# Designing a minibinder for a HeH/LEM domain-containing protein

The target is a HeH/LEM domain-containing protein from Lactobacillales.

Target sequence: MPKYTANITFKGLKENRIYEVGEEFEMTEDRAKELIANIKKDHGVTVVFTPVEEDTDPTEEVATEDEPIEEPDFTTYKVQELKDYLDSVDIEYDSKATKAELIKLAEG

Starting binder: SRRMMYEFLYRRARRKPDKTIRLGKSTLYIRRFKGRVIGVLVPDKPPADVDWLMVSRETEEEAEEAFRALVEAQ

Structure prediction before any mutation:
């Protein structure tokens, strides 16, 4: 199965998956072509991911210089910020929950 | 989890952006988070396959330029 490298972070709707910049992933050639065509049609951009050649330098061409985002340190969040975070991702919590309990929920 | 992190970043930038820029068929939402700047590109019409694209940069200008370059490269 062909391999690709993501040049930018994106969310695939049908795969229900987030591909992080720099991540290698496998996808059928037919599906990858469809995805490229739809990204161009819908977003107006290209070069969101590129094929990996196993017999060549894997770092030969990177379209962007973005790097994966570091996970947040929830211990630095205020209680209201933690609640806003949980609301944004549709996780319910006790209104009287402690900061430690909210952090545990945010970390999953 | 990294999945939850990205969903949060997307929703926060989309709902409360610091800056919004029109780029071709899409809108770029820019928002600062804890010393980083997040840029999220979202199509004007419901997309078929890809929901959004996201970058993380040190400045608003860098985040804007990342997407401008991608749009212009087409």
């Amino acid at each position: 199965m062909p391999k690709y490298t993501a040049n930018i972070t994106f969310k695939g709707l049908k795969e229900n998956r987030i591909y992080e910049v720099g991540e290698e992933f496998e996808m059928t050639e037919d599906r990858a072509k469809e995805l490229i065509a739809n990204i161009k049609k819908d977003h107006g951009v290209t070069v969101v991911f590129t094929p990996v050649e196993e017999d060549t330098d894997p770092t030969e061409e990177v379209a962007t210089e973005d790097e994966p985002i570091e996970e947040p340190d929830f211990t630095t969040y205020k209680v209201q910020e933690l609640k806003d975070y949980l609301d944004s991702v549709d996780i319910e919590y006790d209104s009287k929950a402690t900061k430690a309990e909210l952090i545990k929920l945010a970390e999953g | 989890s990294r999945r939850m992190m990205y969903e949060f970043l997307y929703r926060r930038a989309r709902r409360k952006p610091d800056k919004t820029i029109r780029l071709g068929k899409s809108t770029l939402y820019i928002r600062r988070f804890k010393g980083r700047v997040i840029g999220v590109l979202v199509p004007d019409k419901p997309p078929a396959d890809v929901d959004w694209l996201m970058v993380s940069r040190e400045t608003e200008e860098e985040a804007e330029e990342a997407f401008r370059a991608l749009v212009e490269a087409q």

All structures and outcomes here are computed predictions, untested by experiment.

1. After the E7F/P47E mutations, does predicted binding go down? No, it stays level, and the starting design remains the current lead. In binder helix 1, F7 trades a salt bridge with target K11 for packing against target S88. In a binder loop, E47 gives up proline's contact with target D42.

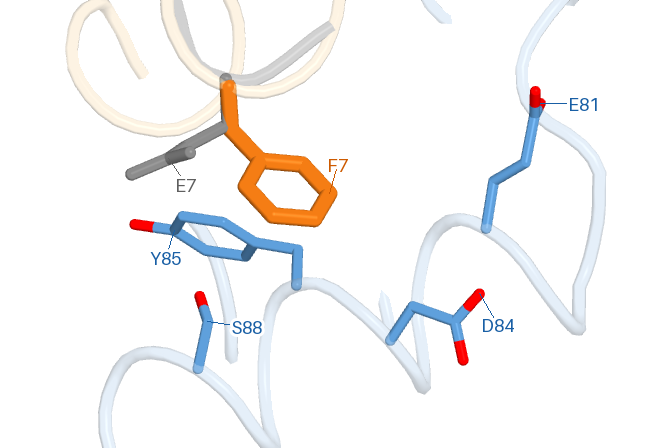
E7F near target D84, Y85 and S88, with the old binder laid onto the new pose, the old side chain gray, the new one orange and target residues blue. Each close-up shows one of several predicted models, with close polar atoms joined by dashes; the description keeps to bonds found in a majority of the models.

2. If R12K/D51N were made, would modelled binding suffer? No, it would hold steady. Binder helix 1 loses its salt bridge to target D84, and strand 4 loses one to target K11. Binder N51 keeps the backbone hydrogen bond to that lysine, suggesting that strand pairing does not need the charge.

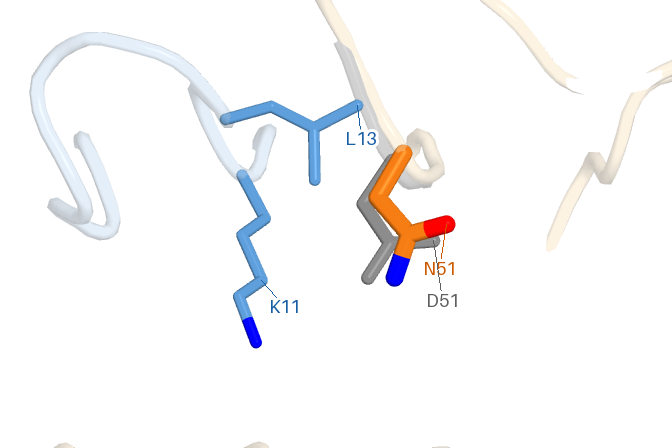
D51N beside target K11 and L13.

3. With the D44N/S56R variant, is the binder expected to become less sticky? No, it is about equally sticky. Binder loop position 44 has no lasting target contact either way. On strand 4, R56 adds a salt bridge to target D66 and a hydrogen bond to the backbone of target E67, without evident benefit.

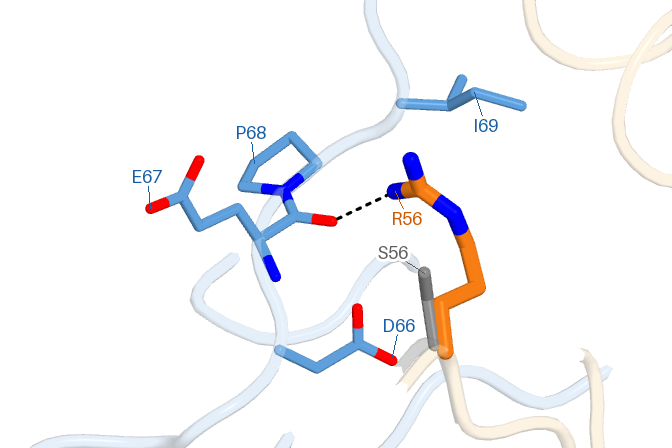
S56R beside target D66, E67 and I69.

4. After K34R/V50S, does computed binding drop? No, it stays about the same. Binder loop residue 34 still rests on target Y77. In another loop, S50 exchanges valine's packing against target F10, L35, I39 and H43 for additional hydrogen bonds to target K11, D42 and H43, which may compensate.

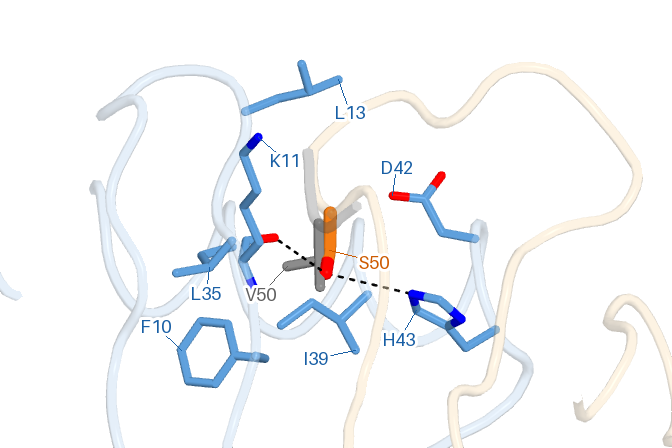
V50S among target F10, K11, L35, I39, D42 and H43.

5. Would predicted binding suffer if L41M/V71A were made? No, it would hold steady. On binder strand 3, M41 settles against target V45, which leucine only grazes. Position 71 in binder helix 2 hardly reaches target G44 and V45 with either side chain, so shortening it probably costs little.

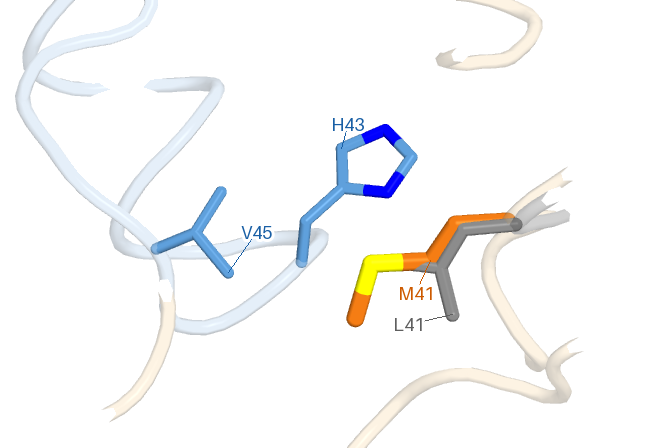
L41M beside target H43 and V45.

6. Is the M5W/P43S variant predicted to be less sticky? No, it is stickier and becomes the current lead. In binder helix 1, W5 keeps methionine's packing against target E71 and P72 and adds packing against target E70 and Y85. The broad ring may cover this patch better. On binder strand 3, S43 touches target H43 as proline does, and neither mutation can be credited alone.

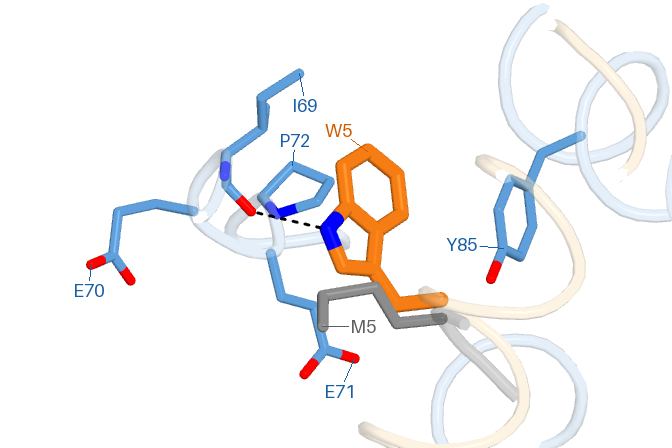
M5W among target I69, E70, E71, P72 and Y85.

7. After E7Y/P47Y is added to this lead, does modelled binding go down? No, it stays level. Binder Y7 swaps the salt bridge with target K11 for contact with target V89, while binder Y47 leaves target D42 and only brushes target L13. As in variant 1, both original side chains seem replaceable.

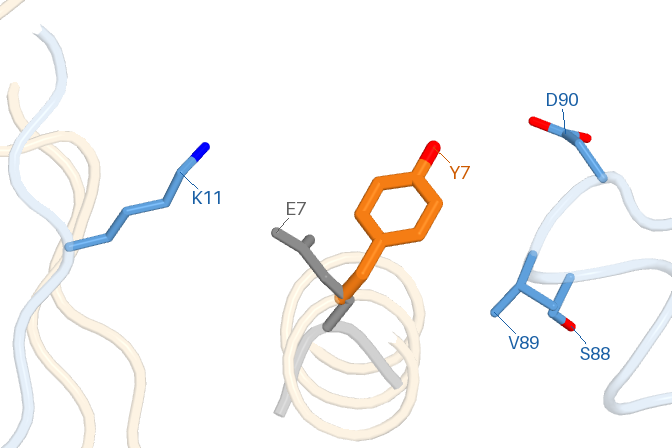
E7Y near target K11, S88, V89 and D90.

8. If L41F/D51T were made, would computed binding suffer? No, it would improve, making this variant the current lead. Binder F41 lies against target H43, which leucine scarcely reaches, and an aromatic ring plausibly suits that histidine. Binder T51 keeps the backbone bond to target K11 but loses the salt bridge and the packing against target L13. Either mutation could be responsible.

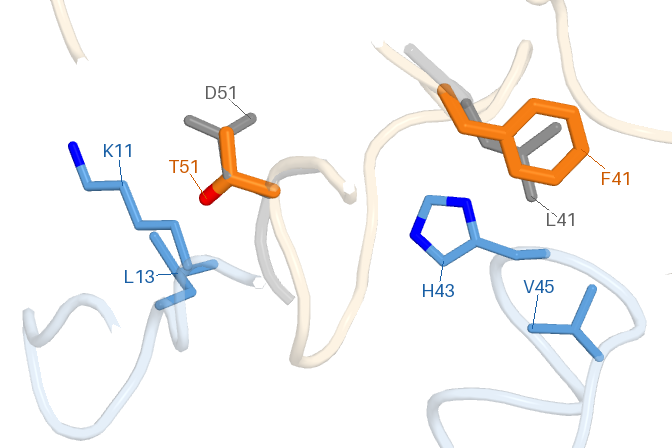
L41F/D51T with target K11, L13, H43 and V45.

9. With L53R/L70I, is the binder expected to stick less well? Yes, far less well. On binder strand 4, R53 still touches target I8 and V48 and now hydrogen-bonds to target H43, but burying a charge there is probably costly. In binder helix 2, I70 loses leucine's close fit against target V45, which may also hurt.

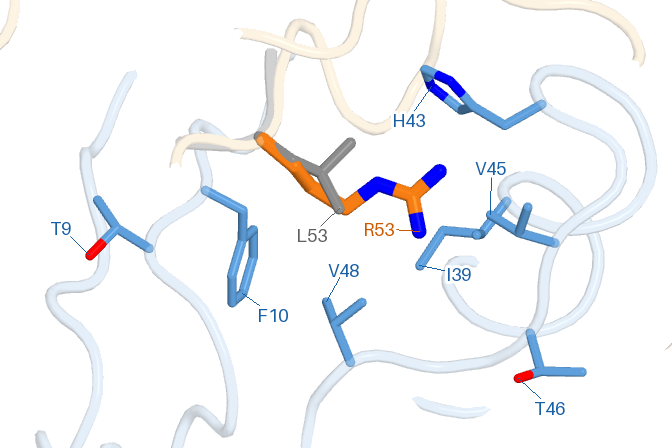
L53R among target F10, I39, H43, V45 and V48.

10. After D49N/L70A, does predicted binding fall? Yes, sharply. In the binder loop before strand 4, N49 retains hydrogen bonds to target L13 and N38, but the salt bridge to target R31 becomes a hydrogen bond, and contacts with target K14 and D42 vanish. Binder A70 still meets target V45. The missing charge, the smaller hydrophobic side chain or both may explain the loss.

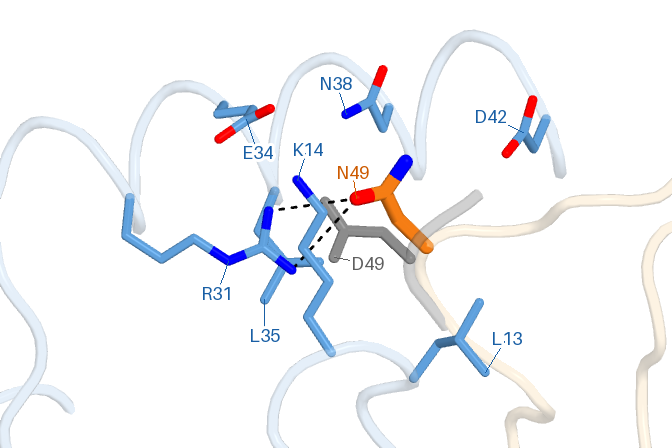
D49N among target L13, K14, R31 and N38.

11. If S1R/S56D were made, would modelled binding suffer? Yes, it would. At the binder's N-terminus, R1 loses the backbone hydrogen bonds to target E71 and E107. Binder D56 stays against target I69 but loses its backbone bond to target D66. This acidic stretch may repel aspartate while tolerating the arginine of variant 3.

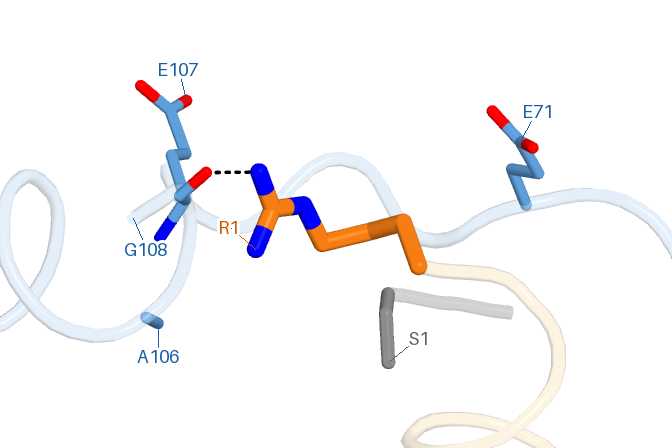
S1R near target E71, A106 and E107.

12. Is the V42L/F67I variant expected to be less sticky? Yes, it is. Position 42 on binder strand 3 only skims target H43 before and after. In binder helix 2, I67 scarcely reaches target I8, where phenylalanine packs, suggesting that the larger side chain is needed to span the gap.

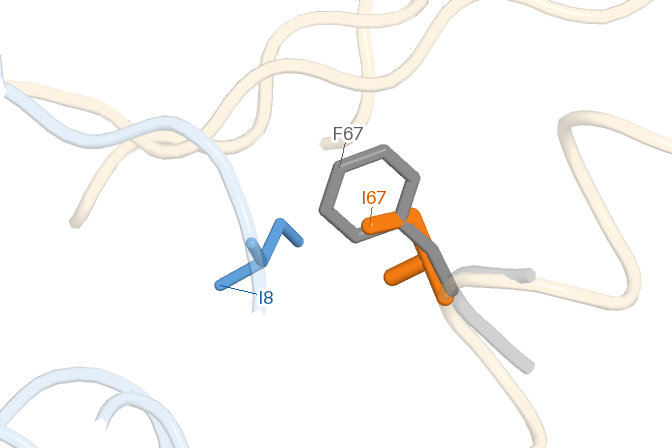
F67I beside target I8.

13. After R11L/V55R, does computed binding go down? No, it stays level. In binder helix 1, L11 forfeits a salt bridge to target D90 and a hydrogen bond to the backbone of target S88. On binder strand 4, R55 stays against target I8 and gains a salt bridge to target D66, so gain and loss may cancel.

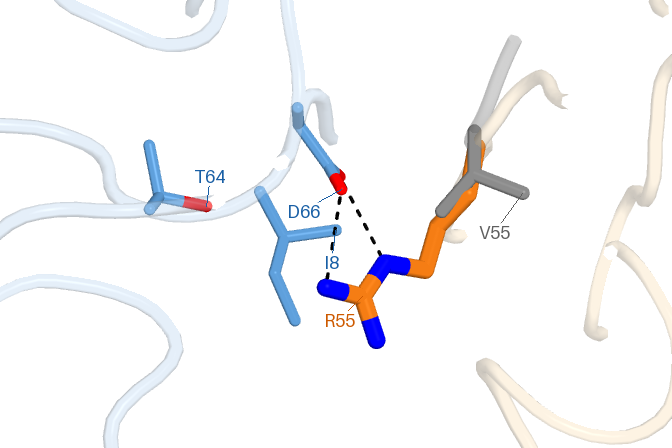
V55R near target I8, T64 and D66.

14. Would predicted binding suffer if K34F/M54R were made? Yes, it would weaken. Binder F34 sits more closely against target Y77. On binder strand 4, R54 keeps its backbone bond to target T9 and trades packing against target I69 for packing against that threonine and a salt bridge to target D66. These local changes do not readily explain the decline, though binder S1, R2 and M4 also lose contacts.

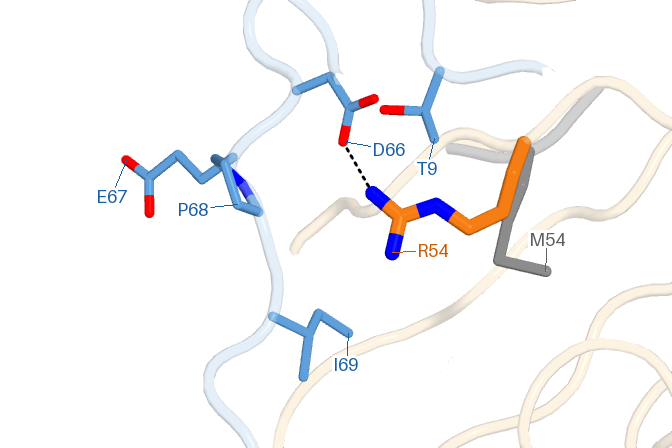
M54R near target T9, D66 and I69.

15. With S43F/L70N, is the binder predicted to become less sticky? Yes, much less. Binder F43 gains packing against target H43 and V45, but polar N70 in the binder only grazes that valine. Every variant replacing binder L70 fares far worse, which points to a need for leucine, although each carries a second mutation.

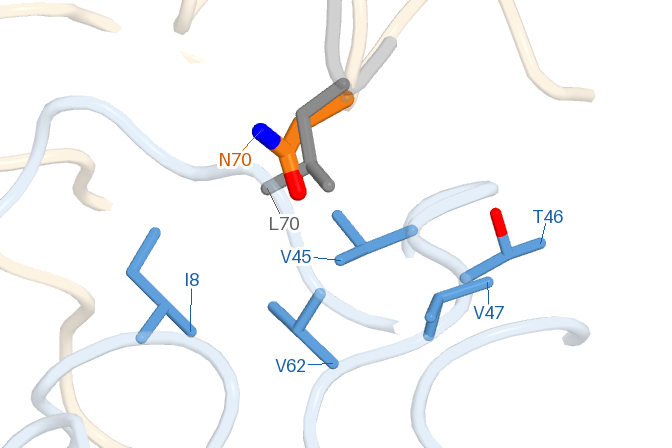
L70N near target I8, V45 and T46.

16. After R57I/Q74M, does modelled binding decline? Yes, it does. On binder strand 4, I57 touches target E65 but lacks arginine's salt bridge to target D66 and hydrogen bond to the backbone of target A63. At the binder's C-terminus, M74 gains contact with target K40 and G44. Removing a positive charge beside an acidic loop is a plausible cause.

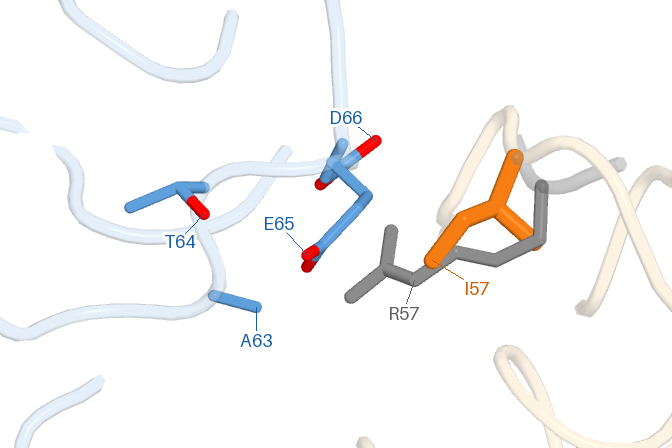
R57I beside target A63, E65 and D66.

17. If W5L/A48P were made, would computed binding suffer? Yes, it would. Binder L5 still touches target E71 and P72 but loses target F74 and Y85, consistent with this patch preferring a large ring. In a binder loop, P48 rests against target D42 without alanine's backbone hydrogen bond, perhaps because proline has no amide hydrogen.

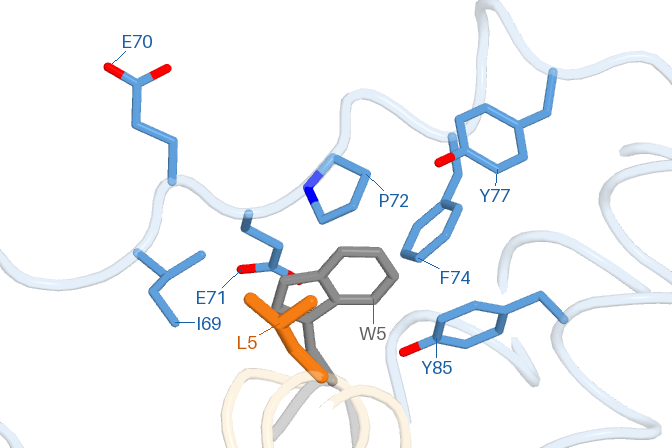
W5L among target E71, P72, F74 and Y85.

18. Is the P47D/W52F variant expected to be less sticky? No, it is stickier and becomes the current lead. Binder D47 leaves target D42 and only brushes target L13. On binder strand 4, F52 keeps the backbone bond to target K11 and the packing against target K11 and I18, but loses target T9 and F10. Binder S26 and S43 gain hydrogen bonds to the backbone of target D42, yet the contacts do not clearly explain the improvement.

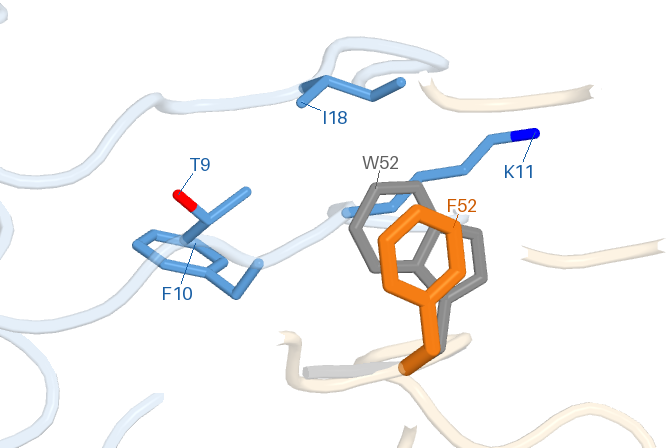
W52F among target T9, F10, K11 and I18.

The best design carries M5W/L41F/P43S/P47D/D51T/W52F. It has a confidently modelled interface and is predicted to bind far better than the starting binder.

Final binder: SRRMWYEFLYRRARRKPDKTIRLGKSTLYIRRFKGRVIGVFVSDKPDADVTFLMVSRETEEEAEEAFRALVEAQ

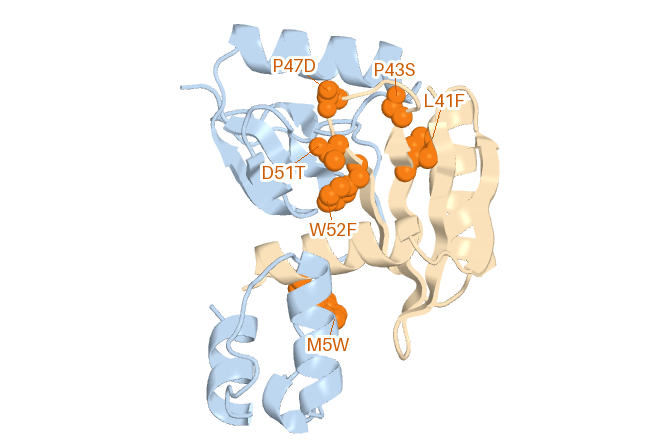
The final complex, with the target pale blue, the binder pale orange and side chains that differ from the start as orange spheres.

The predictions favor a binder whose residues 49, 51, 52 and 54 pair backbone to backbone with target L13, K11 and T9. Around this pairing, they favor hydrophobic binder L53, F67 and L70 over the patch formed by target I8, F10, V45 and V48. Aromatic rings also feature in the improved designs: binder F41 against target H43, binder F52 against target K11 and I18, and binder W5 against target P72, F74 and Y85. The preferred charges are an acid at binder position 49, facing target R31, and a base at binder position 57, facing target D66. Binder positions 7, 47 and 51 accept varied side chains.

Because the mutations come in pairs, advice on single positions is an inference. With that limit, the predictions argue against replacing binder L70, shrinking binder W5 or F67, neutralizing binder D49 or R57, and placing arginine at binder position 53 or 54 or aspartate at 56. Extra salt bridges to target D66 bring no predicted gain in any variant that adds them.